A binder to this face of ubiquitin-related modifier 1 from Aspergillus oryzae had to reconcile three kinds of chemistry: an acidic patch around a short helix, nonpolar leucines on the adjoining strands, and a tail ending in two glycines that offered little but backbone. All structures and changes in binding described here were computed, and none was measured.

The target sequence was: MTTDTEINPESARPEAHGSLSVTVEFTGGLEMLFSNERKHSVTLPARLSDGGRPSISFLLEYLVKNVMKDERKELFMLEDNVRPGILVLINDADWELEGEEKYELQPADNIVFVSTLHGG

The starting nanobody was: EVQLVESGGGVVQPGGSLRLSCAASGFVEESESSYWYRQAAGIERELIAAIRESGKALYVDSVKGRFTISRDNSENTMYLQMNSLRAEDTGLYYCARDPPNPSQKPSPKRPFYSWGQGTLVTVSS

Structure prediction before any mutation:
Amino acid sequence: MTTDTEINPESARPEAHGSLSVTVEFTGGLEMLFSNERKHSVTLPARLSDGGRPSISFLLEYLVKNVMKDERKELFMLEDNVRPGILVLINDADWELEGEEKYELQPADNIVFVSTLHGG
Amino acid sequence: EVQLVESGGGVVQPGGSLRLSCAASGFVEESESSYWYRQAAGIERELIAAIRESGKALYVDSVKGRFTISRDNSENTMYLQMNSLRAEDTGLYYCARDPPNPSQKPSPKRPFYSWGQGTLVTVSS
Repeated sequence: MTTDTEINPESARPEAHGSLSVTVEFTGGLEMLFSNERKHSVTLPARLSDGGRPSISFLLEYLVKNVMKDERKELFMLEDNVRPGILVLINDADWELEGEEKYELQPADNIVFVSTLHGG
Repeated sequence: EVQLVESGGGVVQPGGSLRLSCAASGFVEESESSYWYRQAAGIERELIAAIRESGKALYVDSVKGRFTISRDNSENTMYLQMNSLRAEDTGLYYCARDPPNPSQKPSPKRPFYSWGQGTLVTVSS
């Protein structure tokens, strides 16, 4: 069971009472799906119900359910991952270096999603 | 001790062209991807183009069809050919590369390569 979509109002402060805060950025046109805002502060539970830490996979589900304002989910996610053509940067490095969707989020991480087009 | 140095910026009119270069000043191990970013006044740096080890190029929509990223691995140099320039392309342009060691972790305050000074592109009418 997931409790990751419920935020305890009394623990809204980052890192307090089991919370994890990250910054998420959408660029390359993706910001249109997320209220036309590039930067989003996202607060997640520091621990999931199974005791694990939230991964980028968890973040993706959270973003679609709680932050995304466009009904066209396929412009952001396909088959439980970002659609092809979206670059994901973890603290300025390609997420392929960090284990992609399985990367465990750390406090103050900066995750950037960039919509790109193949030109080559 | 690798430094990335951008060059080739200048002042051009709308519709003009420029070719930017990114040279490494030391030994550069092959990396997963290399990137061009730009920073307009009042805006944080944003990625605009990437080229993967395979040579596959990716572009944000706002530059697709006008900009071409390429590289010459024998010279440790990456390029950005910019055509059909527009006023909104004005800004500082920076290059970047993925780290050479996959086990090293970046942090928000310490990218793997230091940002260079950038090269200024001014598109004015």

Residues were numbered sequentially along each chain. The nanobody's CDR2 ran beside the target's tail, its Y35 and L47 covered target L89 and L87, and CDR3 approached the helix. This molecule served as the first lead.

The first design combined R52Y+P99I+S107Y. In CDR2, R52 had formed salt bridges with target D94 and E96; in CDR3, P99 had rested on target L97, while S107 had no steady partner. The combination appeared severely detrimental to predicted binding. No reliable pose emerged. Losing the salt bridges was a plausible cause, although the three substitutions could not be separated.

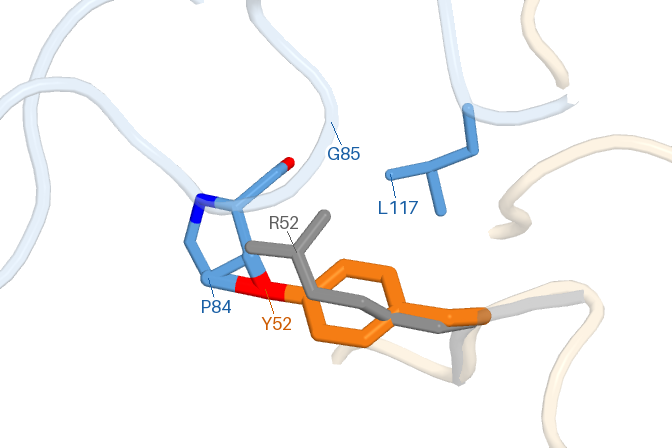
R52Y near target P84, G85 and L117, with the old binder laid onto the new pose (old side chain gray, new orange, target residues blue). Each close-up shows one of several predicted models, with close polar atoms joined by dashes; some don't hold up in repeat predictions, and the text doesn't count them.

K105R altered a CDR3 lysine that grazed target E98. On this prediction, the substitution would make binding stronger, and the design became the current lead. Arginine kept a positive charge near the glutamate but touched it just as lightly, so the contacts did not explain the gain.

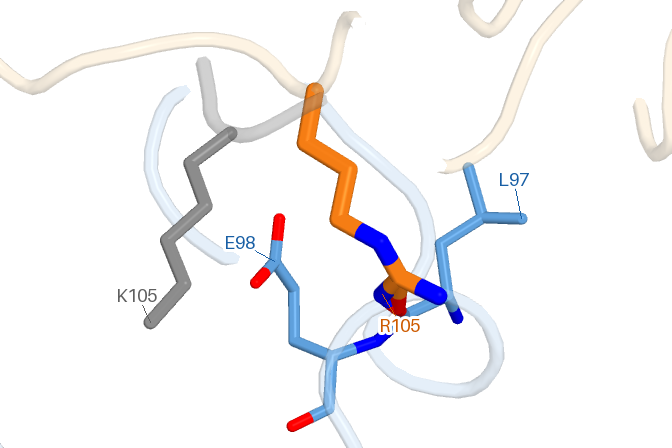
K105R beside target L97 and E98.

K56Y replaced a CDR2 lysine lying against target H118. What it produced in the model was far weaker binding. The nanobody adopted a different pose, with the tyrosine against target L75. The ring may have favored another docking arrangement in this sequence context.

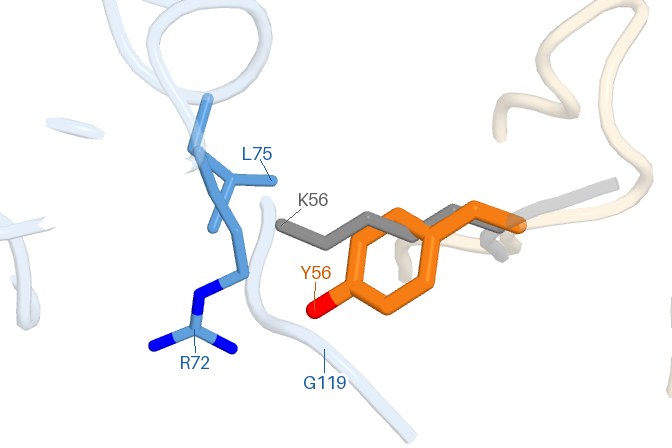
K56Y with target R72, L75 and G119, the old binder superimposed on the new pose.

Next came K56E+A57R+P102R. K56 had leaned on target H118, A57 had shared a backbone hydrogen bond with target G119, and P102 in CDR3 had no lasting contact. The prediction: a better binder, and all three substitutions were carried forward. E56 lay against target H118 and hydrogen-bonded to it, R57 preserved the backbone bond, and R102 reached target L97. Better contact with either tail or helix could have contributed.

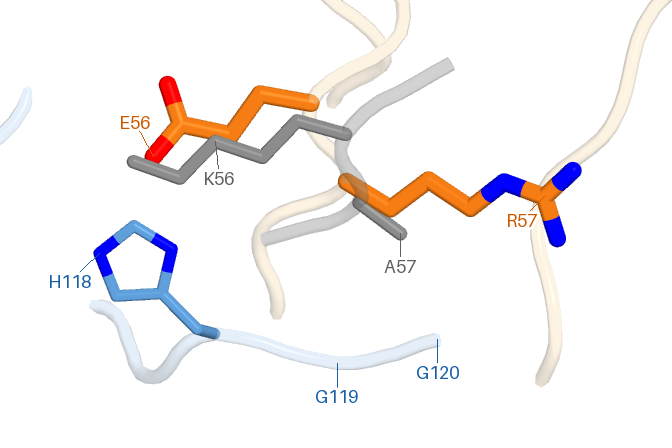
K56E+A57R alongside target H118, G119 and G120.

E53R reversed the charge of a CDR2 residue with no steady target partner. It appeared slightly beneficial to predicted binding and joined the current lead. R53 brushed target E96 and L97; binder S33 gained a hydrogen bond to target D94, while binder R102 left target L97. Exchanging negative for positive charge beside the acidic helix probably helped.

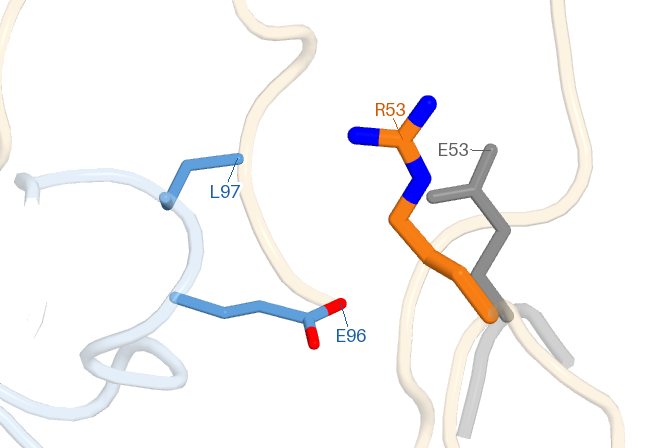
E53R near target E96 and L97.

E56Y changed the CDR2 glutamate resting on target H118. On this prediction, binding would be little different, and the lead stood. The tyrosine also rested on H118, amid small contact exchanges elsewhere. The ring was therefore tolerable here, suggesting that the K56Y result depended on the surrounding sequence.

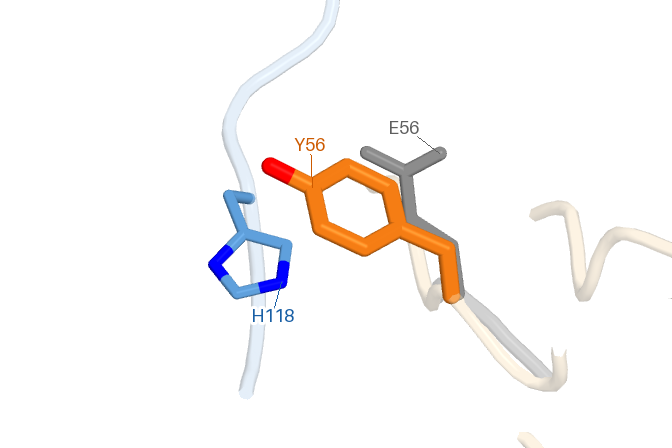
E56Y beside target H118.

R52K exchanged the arginine that bridged target D94 and E96 and now also touched target L87. What it produced was essentially unaltered modelled binding, so arginine stayed. Lysine lost the leucine contact but kept both salt bridges, implying that positive charge mattered more than the shape of the group carrying it.

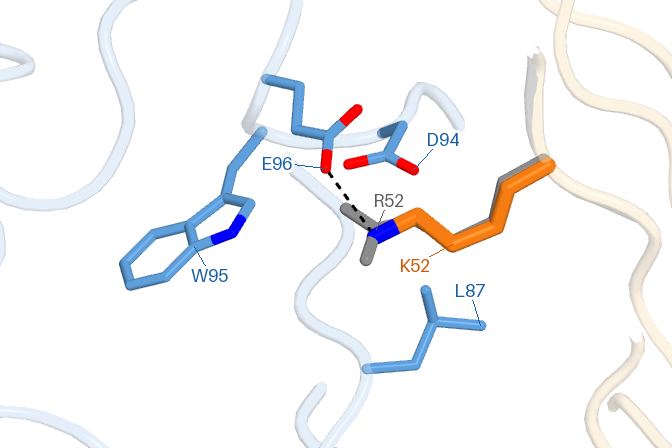
R52K among target L87, D94, W95 and E96.

R52H+R57N+D98M involved the same salt-bridging arginine, together with R57, which bonded to the backbone of target G119 and G120, and CDR3's D98, which touched target A93, D94 and L97 and bonded to the D94 backbone. The computed result: a far worse binder. The complex could not be placed with confidence. A mostly neutral histidine would replace arginine's charge poorly, and methionine would lack aspartate's hydrogen bonding, but no single substitution could be blamed.

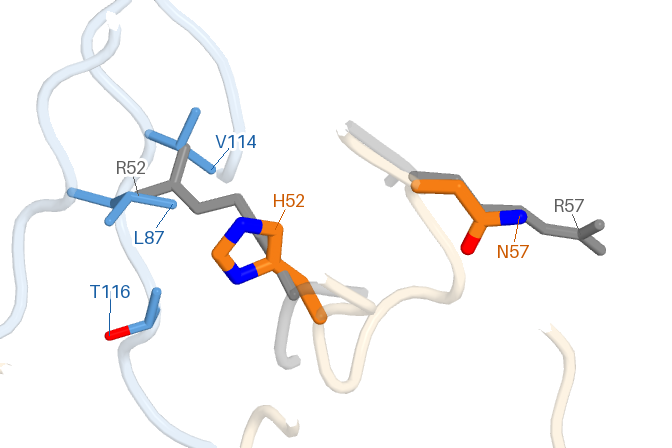
R52H+R57N with target L87, V114 and T116, the old binder overlaid on the new pose.

Y35M replaced the CDR1 tyrosine that covered target L89 and hydrogen-bonded to the backbone of target D94. It appeared detrimental to binding in the calculation. Methionine still reached L89 but made no such bond, suggesting that the position needed a polar tip as well as a nonpolar body.

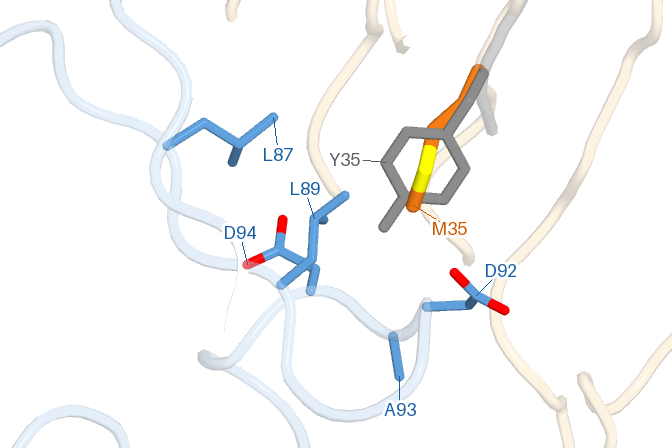
Y35M with target L87, L89, D92, A93 and D94.

R57T+D98E+K109D changed R57 on the target's tail, D98 against target A93, D94 and L97, and a CDR3 lysine without a regular partner. What the set produced was weaker predicted binding. T57 held target G119 but not G120. The binder's new E98 kept the bond to the target D94 backbone but lost the snug contacts around it, and binder Y35 lost both its interactions. The longer acid may have disturbed this cluster, although its effect was not isolated.

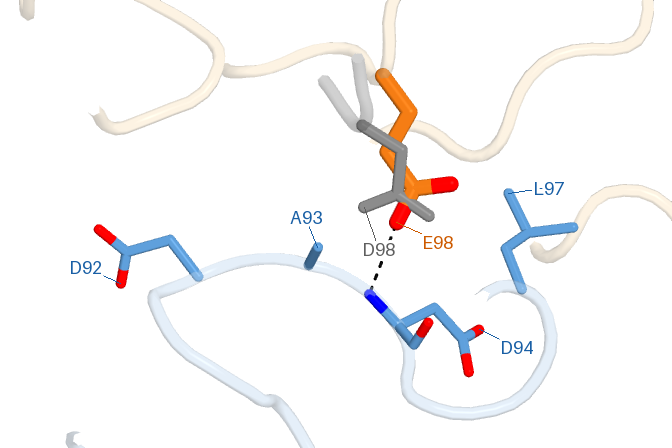
D98E near target D92, A93, D94 and L97.

P106F replaced a CDR3 proline lying against target E98. The expectation from the model: no appreciable change in binding, and no change of lead. F106 made a backbone hydrogen bond to target N91, while binder S33, L58 and V60 each lost a contact. Gains and losses seemingly balanced.

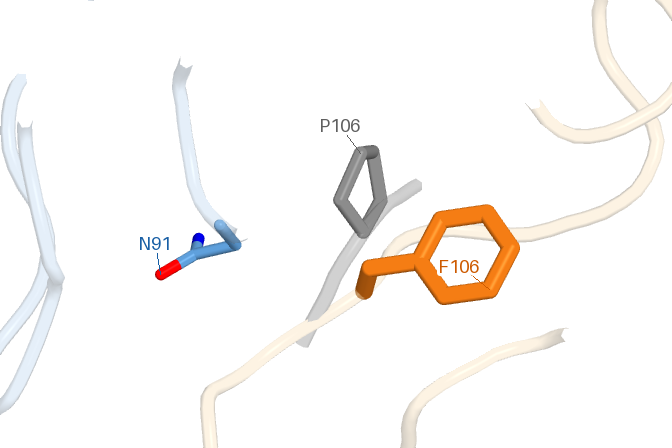
P106F beside target N91, with the old binder laid onto the new pose.

A50F enlarged a CDR2 alanine that only just reached target L87. It appeared strongly detrimental to computed binding. The ring pressed against target L87 and D94, but binder S33 and Y35 lost their hydrogen bonds to D94, and Y35 left target L89. The added bulk probably displaced more valuable interactions than it supplied.

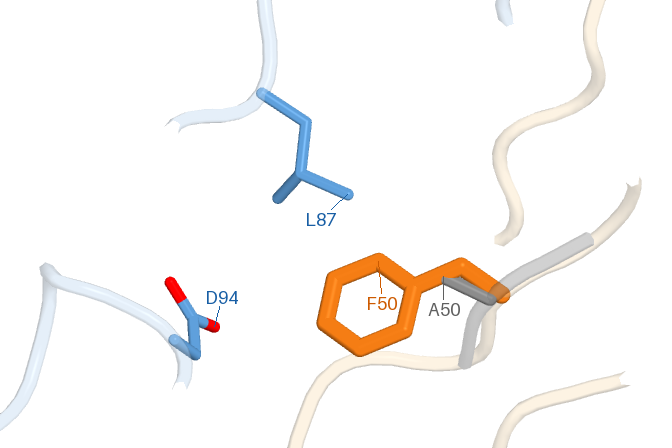
A50F with target L87 and D94.

R57H altered the residue bonded to the backbone of target G119 and G120. On this prediction, binding would be about the same, and arginine was retained. Histidine gave up G120 but kept the G119 bond, consistent with recognition here being mainly between backbones.

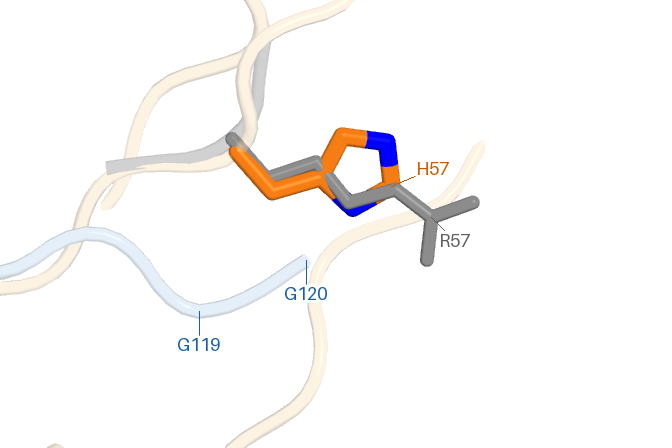
R57H alongside target G119 and G120.

R105W+P106S+S107D rewrote a CDR3 stretch in which R105 skimmed target E98, P106 lay against it, and S107 grazed target N91. What it produced was much the same predicted binding, leaving the lead in place. None of the new residues held a steady contact, and binder R52 lost its bridge to target E96. Those interactions apparently contributed little on balance.

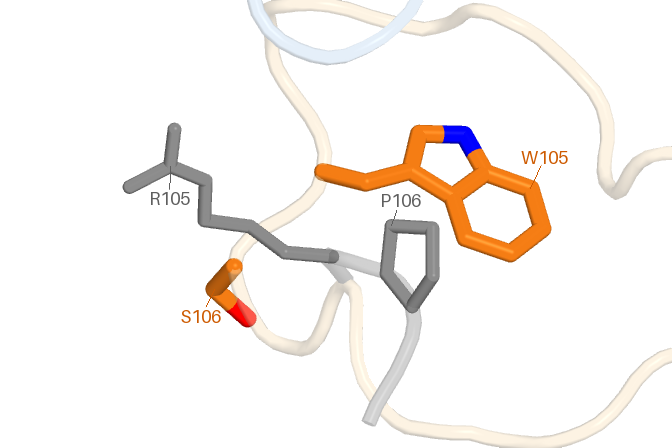
R105W+P106S, with the old binder superimposed on the new pose and no target residue near enough to draw.

The best design overall carried E53R+K56E+A57R+P102R+K105R. It had a confidently modelled interface and was predicted to bind far better than the starting nanobody.

Its sequence was: EVQLVESGGGVVQPGGSLRLSCAASGFVEESESSYWYRQAAGIERELIAAIRRSGERLYVDSVKGRFTISRDNSENTMYLQMNSLRAEDTGLYYCARDPPNRSQRPSPKRPFYSWGQGTLVTVSS

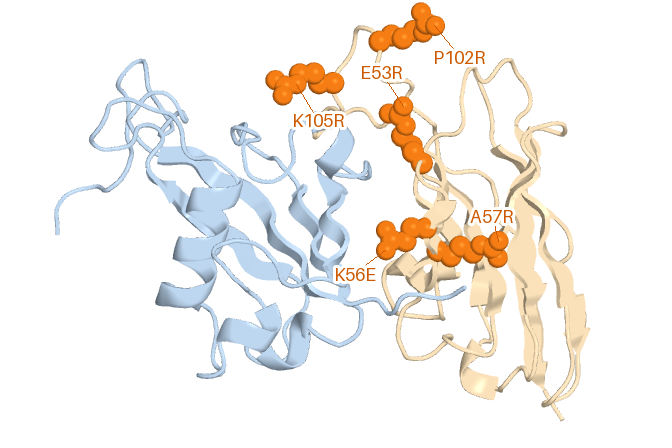
The whole final complex, with the target pale blue, the binder pale orange, and side chains differing from the start as orange spheres.

The predictions favored a binder organized around target D94 and the nearby leucines: arginine or lysine at binder position 52, tyrosine at 35, a small residue at 50 and, less certainly, aspartate at 98. Positive charge at 53, beside the acidic helix, was mildly preferred. The target's tail was held through the backbone of binder residues 57 and 59, with some side-chain freedom at 56 and 57, and binder positions 105 to 107 also tolerated change. The changes to avoid were bulk at 50, loss of the hydrogen-bonding ring at 35 and, judging only from combined substitutions, loss of the positive charge at 52.